# Fitting an antibody to a Clostridium single-stranded DNA-binding protein

How does an antibody grip a surface crowded with lysine and arginine? These side chains are long and mobile, and their charged tips are content in water. A binder can pair with the charges, lie against the hydrocarbon stems, or reach past them to the backbone, but it has to repay the cost of any water it displaces. That is the problem posed by single-stranded DNA-binding protein 1 from Clostridium, of which the sequence below may represent one domain.

Target sequence: MNKILLIGRMTKNPSIKQIETTGNNRCNFTIAVNRRVRNTNGENEADFIPVTVWGKTAENVARYMKKGYLVGVSGRLQVRTYQDVDGNRKYITEVVGEEVQFLETKKEAV

The binder is an antibody Fv, made of heavy-chain (HC) and light-chain (LC) variable domains.

Starting design: VH: EVQLVESGGGLMRPGGSLKLSCAASGFTFSDYDMSWVRQTPEKRLEWVAYIRDDSGLIYYADTEKGRFTISRDNAKNTLYLQLSSLKIEDTAMYYCVRISRRRGAFDYWGQGTSVTVSS VL: DIKMTQSPSSMYASLGERVTFTCKASQDVENMLSWFQQRPGKSPKTLIYRASKLADGVPSRFSGSGSGQDYSLTISSLEYEDMGVYFCLQDDDVPFTFGGGTKLELK

The two are predicted to dock like this:
Amino acid sequence: MNKILLIGRMTKNPSIKQIETTGNNRCNFTIAVNRRVRNTNGENEADFIPVTVWGKTAENVARYMKKGYLVGVSGRLQVRTYQDVDGNRKYITEVVGEEVQFLETKKEAV
Amino acid sequence: EVQLVESGGGLMRPGGSLKLSCAASGFTFSDYDMSWVRQTPEKRLEWVAYIRDDSGLIYYADTEKGRFTISRDNAKNTLYLQLSSLKIEDTAMYYCVRISRRRGAFDYWGQGTSVTVSS
Amino acid sequence: DIKMTQSPSSMYASLGERVTFTCKASQDVENMLSWFQQRPGKSPKTLIYRASKLADGVPSRFSGSGSGQDYSLTISSLEYEDMGVYFCLQDDDVPFTFGGGTKLELK
């Protein structure tokens, strides 16, 4: 089982790109997820978690989500590898979102 | 009051160009996505183009590929549509439409500006 | 492209009557469906968004329903001011497409 569940606020408007070779859409965004503990200055800390979504989910996120929105992300962790400049194998753990839910709106501008 | 006022329409010959404008007031323009929708003489509605509030996402109808350009100037509260290589079938009333992203709604329509293309 | 079919092109109804408009999509549009009213000589006005949600200022006699490919707009009790043309729009997939409209006329 590979499952991740996150609730956090979008840090900026999502970006979308169509991948030329497949025609598939990719949308990238970052959510700020508050930690339960305070730092040494008495302030709450947040984890800034990059999320990638694909296809129809990417289109929907790009159209309907906005900086400051509280969203729920369900998905999976994906590990990819590459070699650094010294030839060492490196591992990157990424969140691939499968569902993104809008949980609340910042006050509507109307 | 929310207001959307289109302008720049007129009578044109095929192959001509026009730039339509939509002046927005009564709301924070930079918080809203925008669209152009046209209504043909036969009263059919045709979606033309969409632009996100930050211009970071733009869609066009397939029939307008390469001939029309949507843009916006958030400092001037104005939406634009550049029409190029006009054809007789582009004859329509052109509406500026506000989109609430939160609701996913085409929620306010202007009164339109008329474009007539004839030889 | 997603084809939106509204048929018939005209309807006749009496004041106080329950009226139902239908809109059929050529594929599932995931409730990304809006309804608009256009009174004679006026620009369109939004009635319903996301298949069933009432736009601000729209009387409660209007309601929307449906899912998948089949959607309906209902006026529970027709009033004189409701005469005009009713359009549906899908905005699930580009290009966004309107139905051909149904004109509502007094019987």
């Amino acid at each position: 089982m590979n499952k991740i569940l996150l609730i956090g606020r979008m840090t900026k408007n999502p970006s979308i790109k169509q991948i030329e070779t497949t025609g598939n859409n990719r949308c990238n965004f970052t959510i700020a997820v508050n930690r339960r503990v305070r730092n040494t200055n008495g302030e709450n800390e947040a984890d800034f978690i990059p999320v990638t979504v694909w296809g129809k989910t990417a289109e929907n996120v790009a159209r309907y989500m906005k900086k400051g929105y509280l969203v729920g992300v369900s998905g999976r962790l994906q590990v990819r590898t590459y070699q650094d400049v010294d030839g060492n194998r490196k591992y990157i753990t990424e969140v691939v979102g499968e569902e993104v839910q809008f949980l609340e709106t910042k006050k509507e501008a109307v | 009051e929310v207001q959307l006022v289109e302008s720049g329409g007129g009578l044109m010959r095929p192959g001509g160009s026009l730039k339509l404008s939509c002046a927005a007031s009564g709301f924070t323009f930079s918080d809203y996505d925008m669209s152009w929708v046209r209504q043909t003489p036969e009263k059919r509605l045709e979606w033309v183009a969409y632009i996100r509030d930050d211009s970071g996402l733009i869609y066009y109808a397939d029939t307008e590929k390469g001939r029309f350009t949507i843009s916006r100037d958030n400092a001037k509260n104005t939406l634009y549509l550049q029409l190029s290589s006009l054809k007789i079938e582009d004859t329509a009333m052109y509406y500026c439409v506000r989109i609430s992203r939160r609701r996913g709604a085409f929620d306010y329509w202007g009164q339109g500006t008329s474009v007539t293309v004839s030889s | 492209d997603i084809k939106m079919t509204q048929s018939p092109s005209s309807m006749y109804a009496s004041l106080g009557e329950r009226v139902t408009f239908t809109c059929k999509a050529s594929q599932d549009v995931e409730n990304m469906l809006s309804w608009f009213q256009q009174r004679p000589g006026k620009s369109p006005k939004t009635l319903i968004y996301r298949a069933s949600k009432l736009a601000d200022g729209v009387p409660s006699r209007f309601s929307g329903s449906g899912s998948g490919q089949d959607y309906s707009l209902t006026i529970s009790s027709l009033e004189y001011e409701d005469m005009g043309v009713y359009f549906c729009l899908q905005d699930d997939d580009v290009p966004f497409t309107f139905g051909g409209g149904t004109k509502l006329e007094l019987k």

Every structure and binding effect here is a computational prediction, and none comes from an experiment. Residues are numbered sequentially along each chain, not by an antibody numbering scheme. Binder residues carry the prefix HC or LC, and residues without one belong to the target. Each trial is compared with the parent, the best design up to that point. The first parent is the starting design, which cannot be placed on the target with confidence.

## 1. HC R52W

HC Arg52 lies in CDR-H2 and has no contacts that can be trusted yet. What happens when its flexible, charged side chain gives way to a broad indole ring?

Result: Predicted binding is weaker, and the parent is kept. The variant's placement is also uncertain, so no particular contact explains the loss.

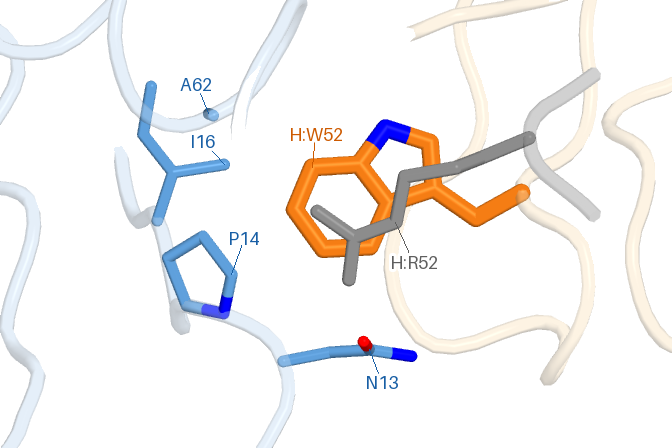
HC R52W is shown with target Asn13, Pro14, Ile16 and Ala62, with the old side chain in gray, the new one in orange and target residues in blue. These views use one predicted model apiece and draw its polar contacts as dashes; a bond that most other predictions lack is treated as absent in the text.

## 2. HC R102F

HC Arg102, the middle of three consecutive arginines in CDR-H3, likewise has no known partner. How does an uncharged aromatic ring fare in its place?

Result: The mutation is predicted to be deleterious and is dropped. Removing a positive charge might seem helpful near a basic target, but it brings no benefit here, and the model offers no dependable geometry to say why.

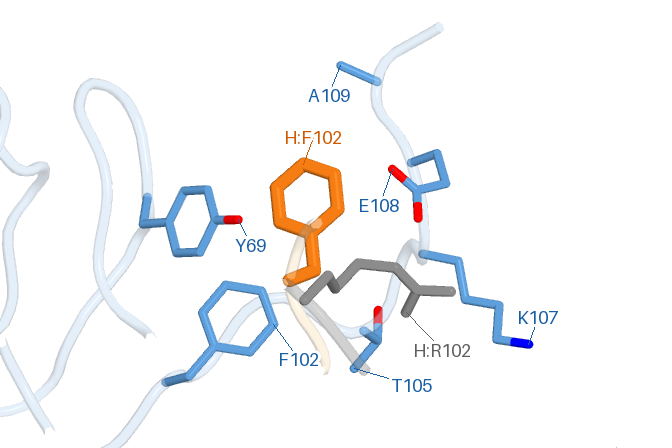
HC R102F is shown with target Tyr69, Phe102, Thr105 and Lys107.

## 3. HC R101P

The neighboring HC Arg101 has no established contacts either. Proline would remove its charge and restrict the backbone of CDR-H3. How does the loop respond?

Result: The change is predicted to be neutral, so the parent stays. HC Pro101 makes a backbone hydrogen bond to Tyr69, presumably through its carbonyl, since proline has no amide hydrogen. A new contact need not mean a better design overall.

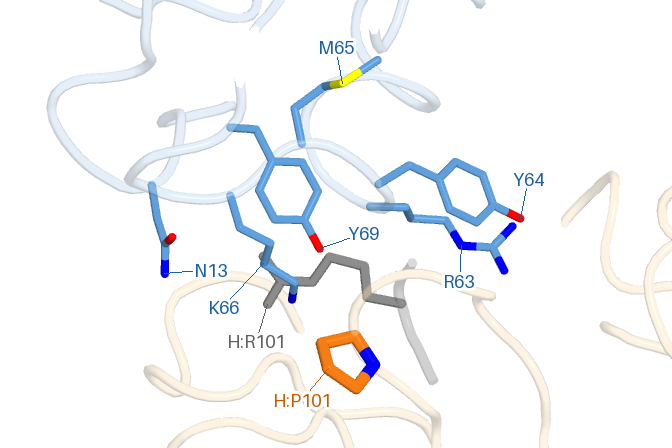
HC R101P is shown with target Arg63, Tyr64, Met65, Lys66 and Tyr69.

## 4. HC L57F

HC Leu57 is a hydrophobic residue in CDR-H2 whose position against the target is still unresolved. What does a larger, flatter hydrophobe do here?

Result: The variant is predicted to bind more weakly and is set aside. It settles into no reliable arrangement, which leaves the cause open.

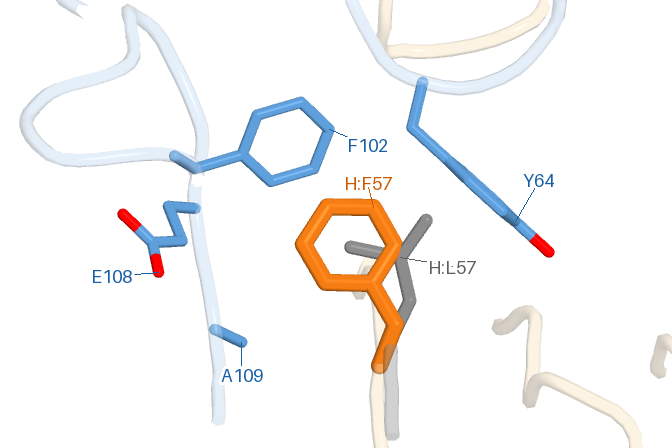
HC L57F is shown with target Tyr64, Phe102, Glu108 and Ala109, with the old binder laid onto the new pose.

## 5. HC L57Y

Tyrosine offers a similar ring with a hydroxyl that can form hydrogen bonds. With HC Leu57 still lacking a defined partner, how does this substitution compare?

Result: It is predicted to weaken binding, and leucine remains. The docking is again too uncertain to interpret. Two setbacks with rings hint that this position prefers a smaller, aliphatic shape.

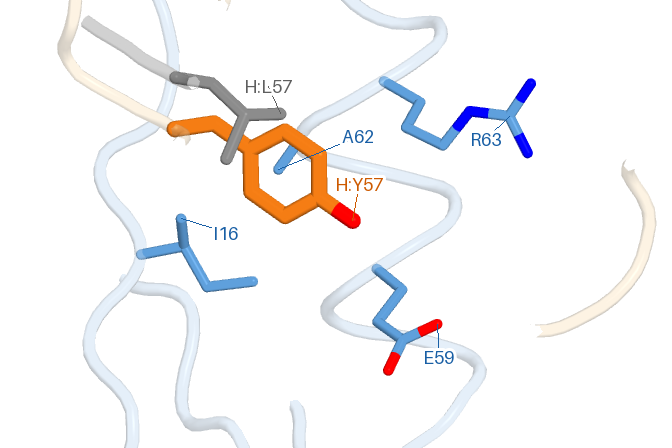
HC L57Y is shown with target Ile16, Glu59, Ala62 and Arg63.

## 6. HC R101N

HC Arg101, still without assigned contacts, now becomes a short, neutral amide. What difference does that make?

Result: Predicted binding is essentially unchanged, and the mutation is not adopted. HC Asn101 rests against Lys66. As proline is also tolerated, arginine seems to contribute little at this position in the starting design.

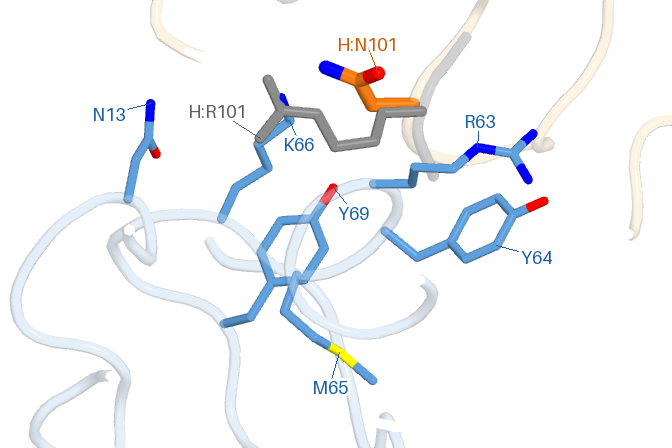
HC R101N is shown with target Arg63, Tyr64, Lys66 and Tyr69.

## 7. HC L57K/R102S

This pair adds a positive charge to CDR-H2 and removes one from CDR-H3. Neither HC Leu57 nor HC Arg102 has a trustworthy contact so far. What comes of moving the charge?

Result: The pair is predicted to be deleterious, so the starting design is still the parent. With no credible model of the complex and two simultaneous changes, the loss cannot be assigned to either one.

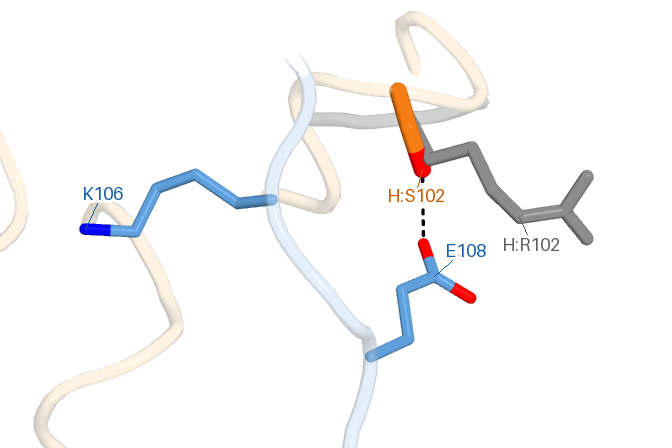
HC R102S is shown with target Lys106 and Glu108, with the old binder laid onto the new pose.

## 8. LC M32K/D92Y

LC Met32 sits in CDR-L1 and LC Asp92 in CDR-L3, both without known partners. One gains a positive charge, while the other trades a negative charge for a phenol ring. How does the combination fare?

Result: Predicted binding is stronger, and this variant becomes the parent. LC Lys32 lies against Tyr64. LC Tyr92 packs against Lys56 and also hydrogen-bonds to it through the binder's backbone.

Both target residues are helical, and each new contact pairs a lysine with a tyrosine. An aromatic ring can shelter a lysine's hydrocarbon stem while leaving its charge in water, which may explain the gain. The mutations are not tested separately, so they share the credit.

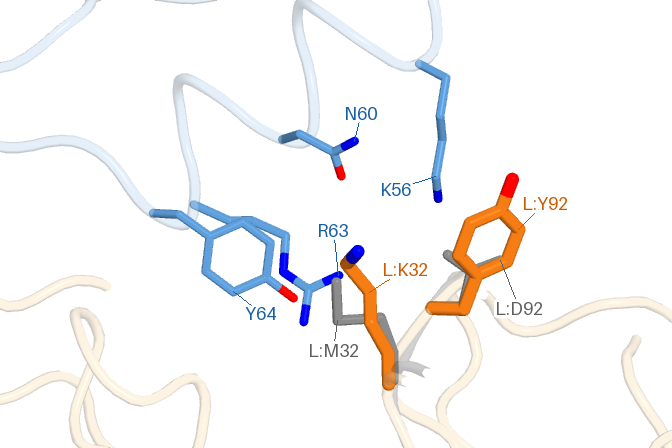
LC M32K/D92Y is shown with target Lys56, Asn60, Arg63 and Tyr64.

## 9. HC L57H with LC Y92H

In the new parent, HC Leu57 packs against Ala62 and Arg63, and LC Tyr92 has its two interactions with Lys56. What if both become histidine, a compact, polar aromatic?

Result: The variant is predicted to bind much more weakly and is discarded. It no longer has a well-defined position on the target. Imidazole may be too polar to replace either packing surface, though one substitution alone could account for the drop.

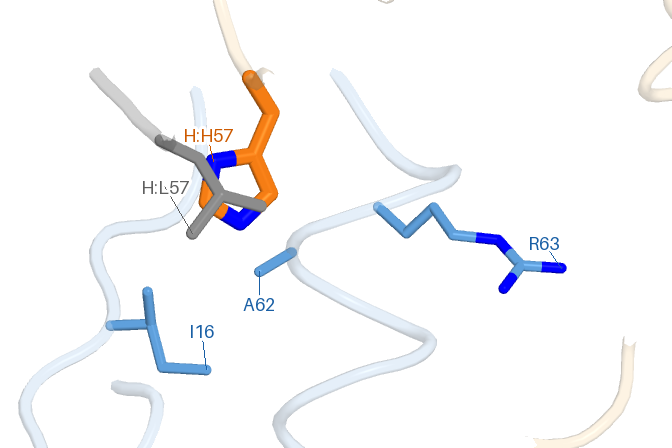
HC L57H is shown with target Ile16, Ala62 and Arg63.

## 10. HC G104M

HC Gly104, in CDR-H3, only grazes Tyr64. Methionine adds a long nonpolar side chain and takes away some backbone freedom. Which matters more?

Result: The mutation is predicted to be beneficial and is carried forward. HC Met104 packs against Tyr64, and its pliable thioether side chain probably covers ring surface that glycine cannot reach. Nearby, HC Arg102 now leans on Lys106, so a small adjustment of the loop may contribute as well.

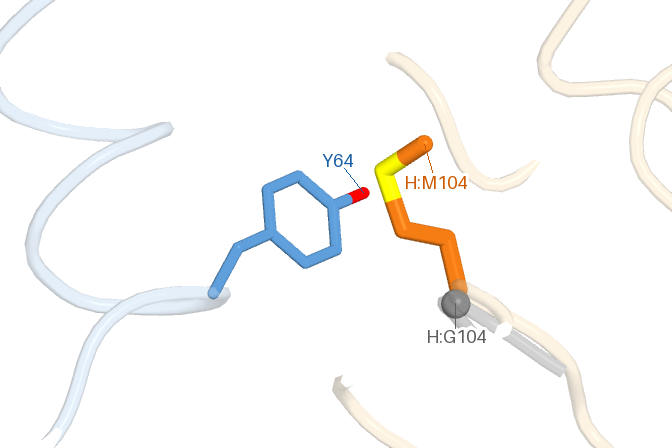
HC G104M is shown with target Tyr64.

## 11. HC R101K

HC Arg101 now packs against Arg63, Tyr64 and Lys66 and hydrogen-bonds to the backbone of Met65. Lysine keeps the charge but replaces the flat guanidinium with a small amino group. What does this exchange do?

Result: Predicted binding is much stronger, and the variant takes over as parent. HC Lys101 still packs against Tyr64 and Lys66, but its hydrogen bond goes to the backbone of Arg63.

Arg63 lies near the end of a helix, where backbone carbonyls often lack partners and welcome a positive group. Lysine's compact tip plausibly fits there better than arginine's. The neutral results for proline and asparagine come from a different parent, so they are not direct comparisons.

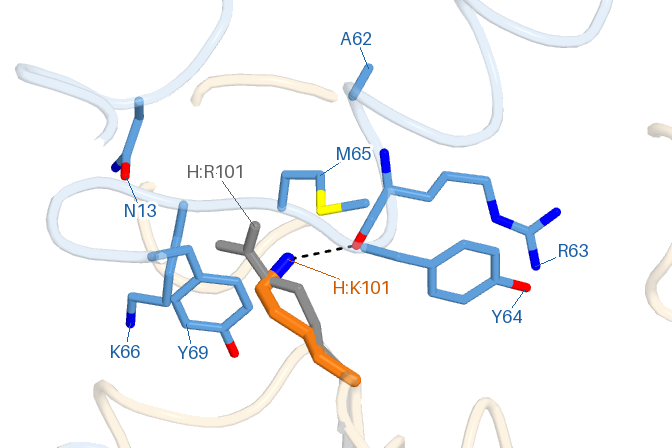
HC R101K is shown with target Arg63, Tyr64, Met65 and Lys66.

## 12. HC K101V/M104F

HC Lys101 bonds to the Arg63 backbone and lies along Tyr64 and Lys66, while HC Met104 also touches Tyr64. How do a short, branched valine and a rigid phenylalanine serve in these roles?

Result: The pair is predicted to weaken binding greatly, and the parent is retained. The model loses confidence in how the proteins meet. Valine's side chain cannot make lysine's hydrogen bond, and phenylalanine may crowd Tyr64, but their effects cannot be separated.

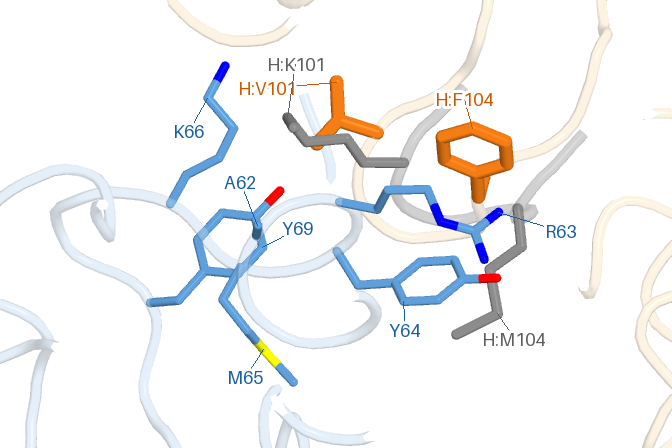
HC K101V/M104F is shown with target Arg63, Tyr64, Met65 and Lys66.

## 13. HC R52W

In the current parent, HC Arg52 hydrogen-bonds to the backbones of Pro14 and Ala62. What does the mutation from trial 1 do in this setting?

Result: It is predicted to be strongly deleterious, so arginine stays. No convincing complex emerges. Arginine has several hydrogen-bond donors and can bridge a target loop and helix, whereas the tryptophan side chain has just one. Losing that bridge is a likely cause.

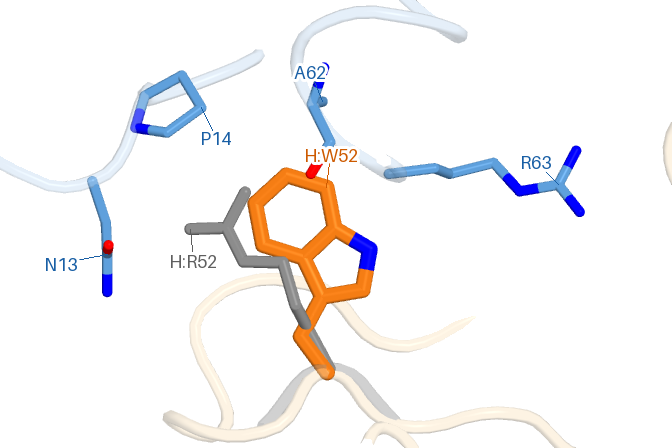
HC R52W is shown with target Asn13, Pro14, Ala62 and Arg63, with the variant laid onto the earlier design's pose.

## 14. HC R102N

HC Arg102 at this stage brushes lightly against Tyr69, Thr105, Lys106 and Lys107. What follows from shortening it to a neutral asparagine?

Result: The variant is predicted to bind far more weakly and is not kept. Its placement becomes uncertain, and the parent's faint contacts do not explain so large an effect. Arginine may help shape CDR-H3, which would also fit the losses in trials 2 and 7.

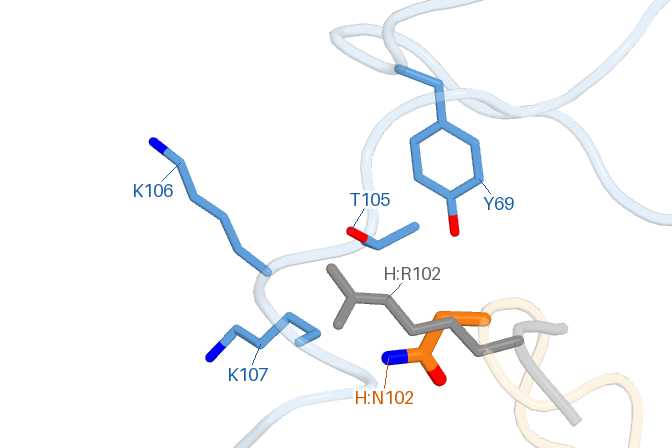
HC R102N is shown with target Tyr69, Thr105, Lys106 and Lys107.

## 15. HC R52K with LC Y92F

HC Arg52 links the Pro14 and Ala62 backbones, and LC Tyr92 packs against Lys56 while bonding to it through its own backbone. One mutation preserves the charge and the other preserves the ring. How do they fare together?

Result: Predicted binding is much weaker, and the parent stands. The variant cannot be docked with any assurance. Lysine may be unable to span two carbonyls as arginine does, in keeping with the tryptophan results. The missing hydroxyl at LC position 92 could also matter, and this trial cannot distinguish the two.

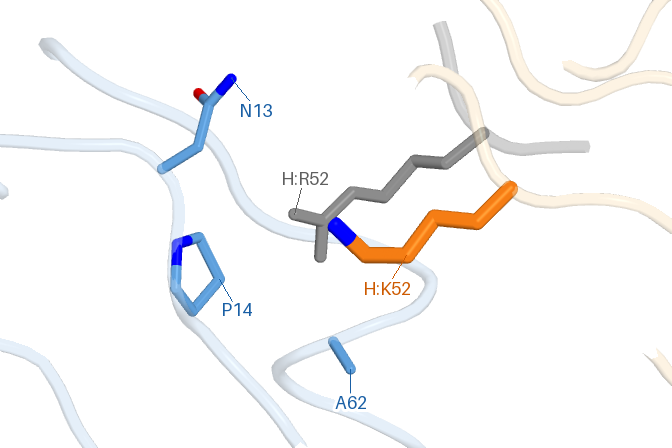
HC R52K is shown with target Asn13, Pro14 and Ala62.

## What this target wants from a binder

The best design is the one from trial 11, which combines LC M32K/D92Y with HC R101K/G104M. It is predicted to bind far more tightly than the starting design, although its interface is modelled with only moderate confidence.

Final design: VH: EVQLVESGGGLMRPGGSLKLSCAASGFTFSDYDMSWVRQTPEKRLEWVAYIRDDSGLIYYADTEKGRFTISRDNAKNTLYLQLSSLKIEDTAMYYCVRISKRRMAFDYWGQGTSVTVSS VL: DIKMTQSPSSMYASLGERVTFTCKASQDVENKLSWFQQRPGKSPKTLIYRASKLADGVPSRFSGSGSGQDYSLTISSLEYEDMGVYFCLQDYDVPFTFGGGTKLELK

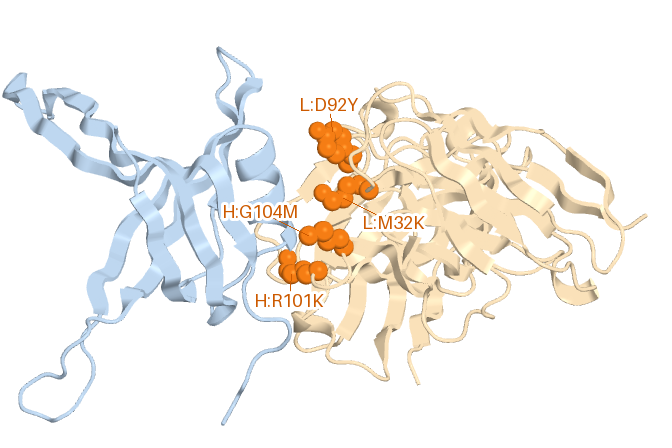
The whole final complex is shown with the target in pale blue, the binder in pale orange and the side chains that differ from the start as orange spheres.

The predictions favor a binder centered on the helical stretch from Lys56 to Tyr64 and the adjacent loops. They place positive side chains at the target's backbone carbonyls, with arginine at HC position 52 for Pro14 and Ala62, and lysine at HC position 101 for Arg63.

Packing surrounds these hydrogen bonds. HC Met104 and HC Lys101 cover Tyr64, HC Leu57 meets Ala62, HC Tyr59 and LC Phe96 lie against Arg63, and LC Tyr92 rests on Lys56. LC Lys32 arrives as part of a favorable pair, but its contact with Tyr64 is not among the main ones in the final model.

Acidic residues answer the target's charges. HC Asp31 and HC Asp53 form salt bridges with Lys66, LC Asp91 with Arg63, and LC Asp93 with Lys56. LC Asp91 also bonds to Arg63 through its backbone, and HC Asp54 hydrogen-bonds to Asn13. None of these is mutated, so their individual worth is untested, and LC Asp93 sits close to the like charge of Glu59.

The predictions argue against aromatic rings at HC positions 52 and 57, and against replacing HC Arg102 despite its sparse contacts. They also disfavor all three paired changes that disturb LC Tyr92 or HC Lys101. Overall, they favor acids for the target's basic tips, flexible or aromatic packing along its helix, and positive groups of the right shape to reach its backbone.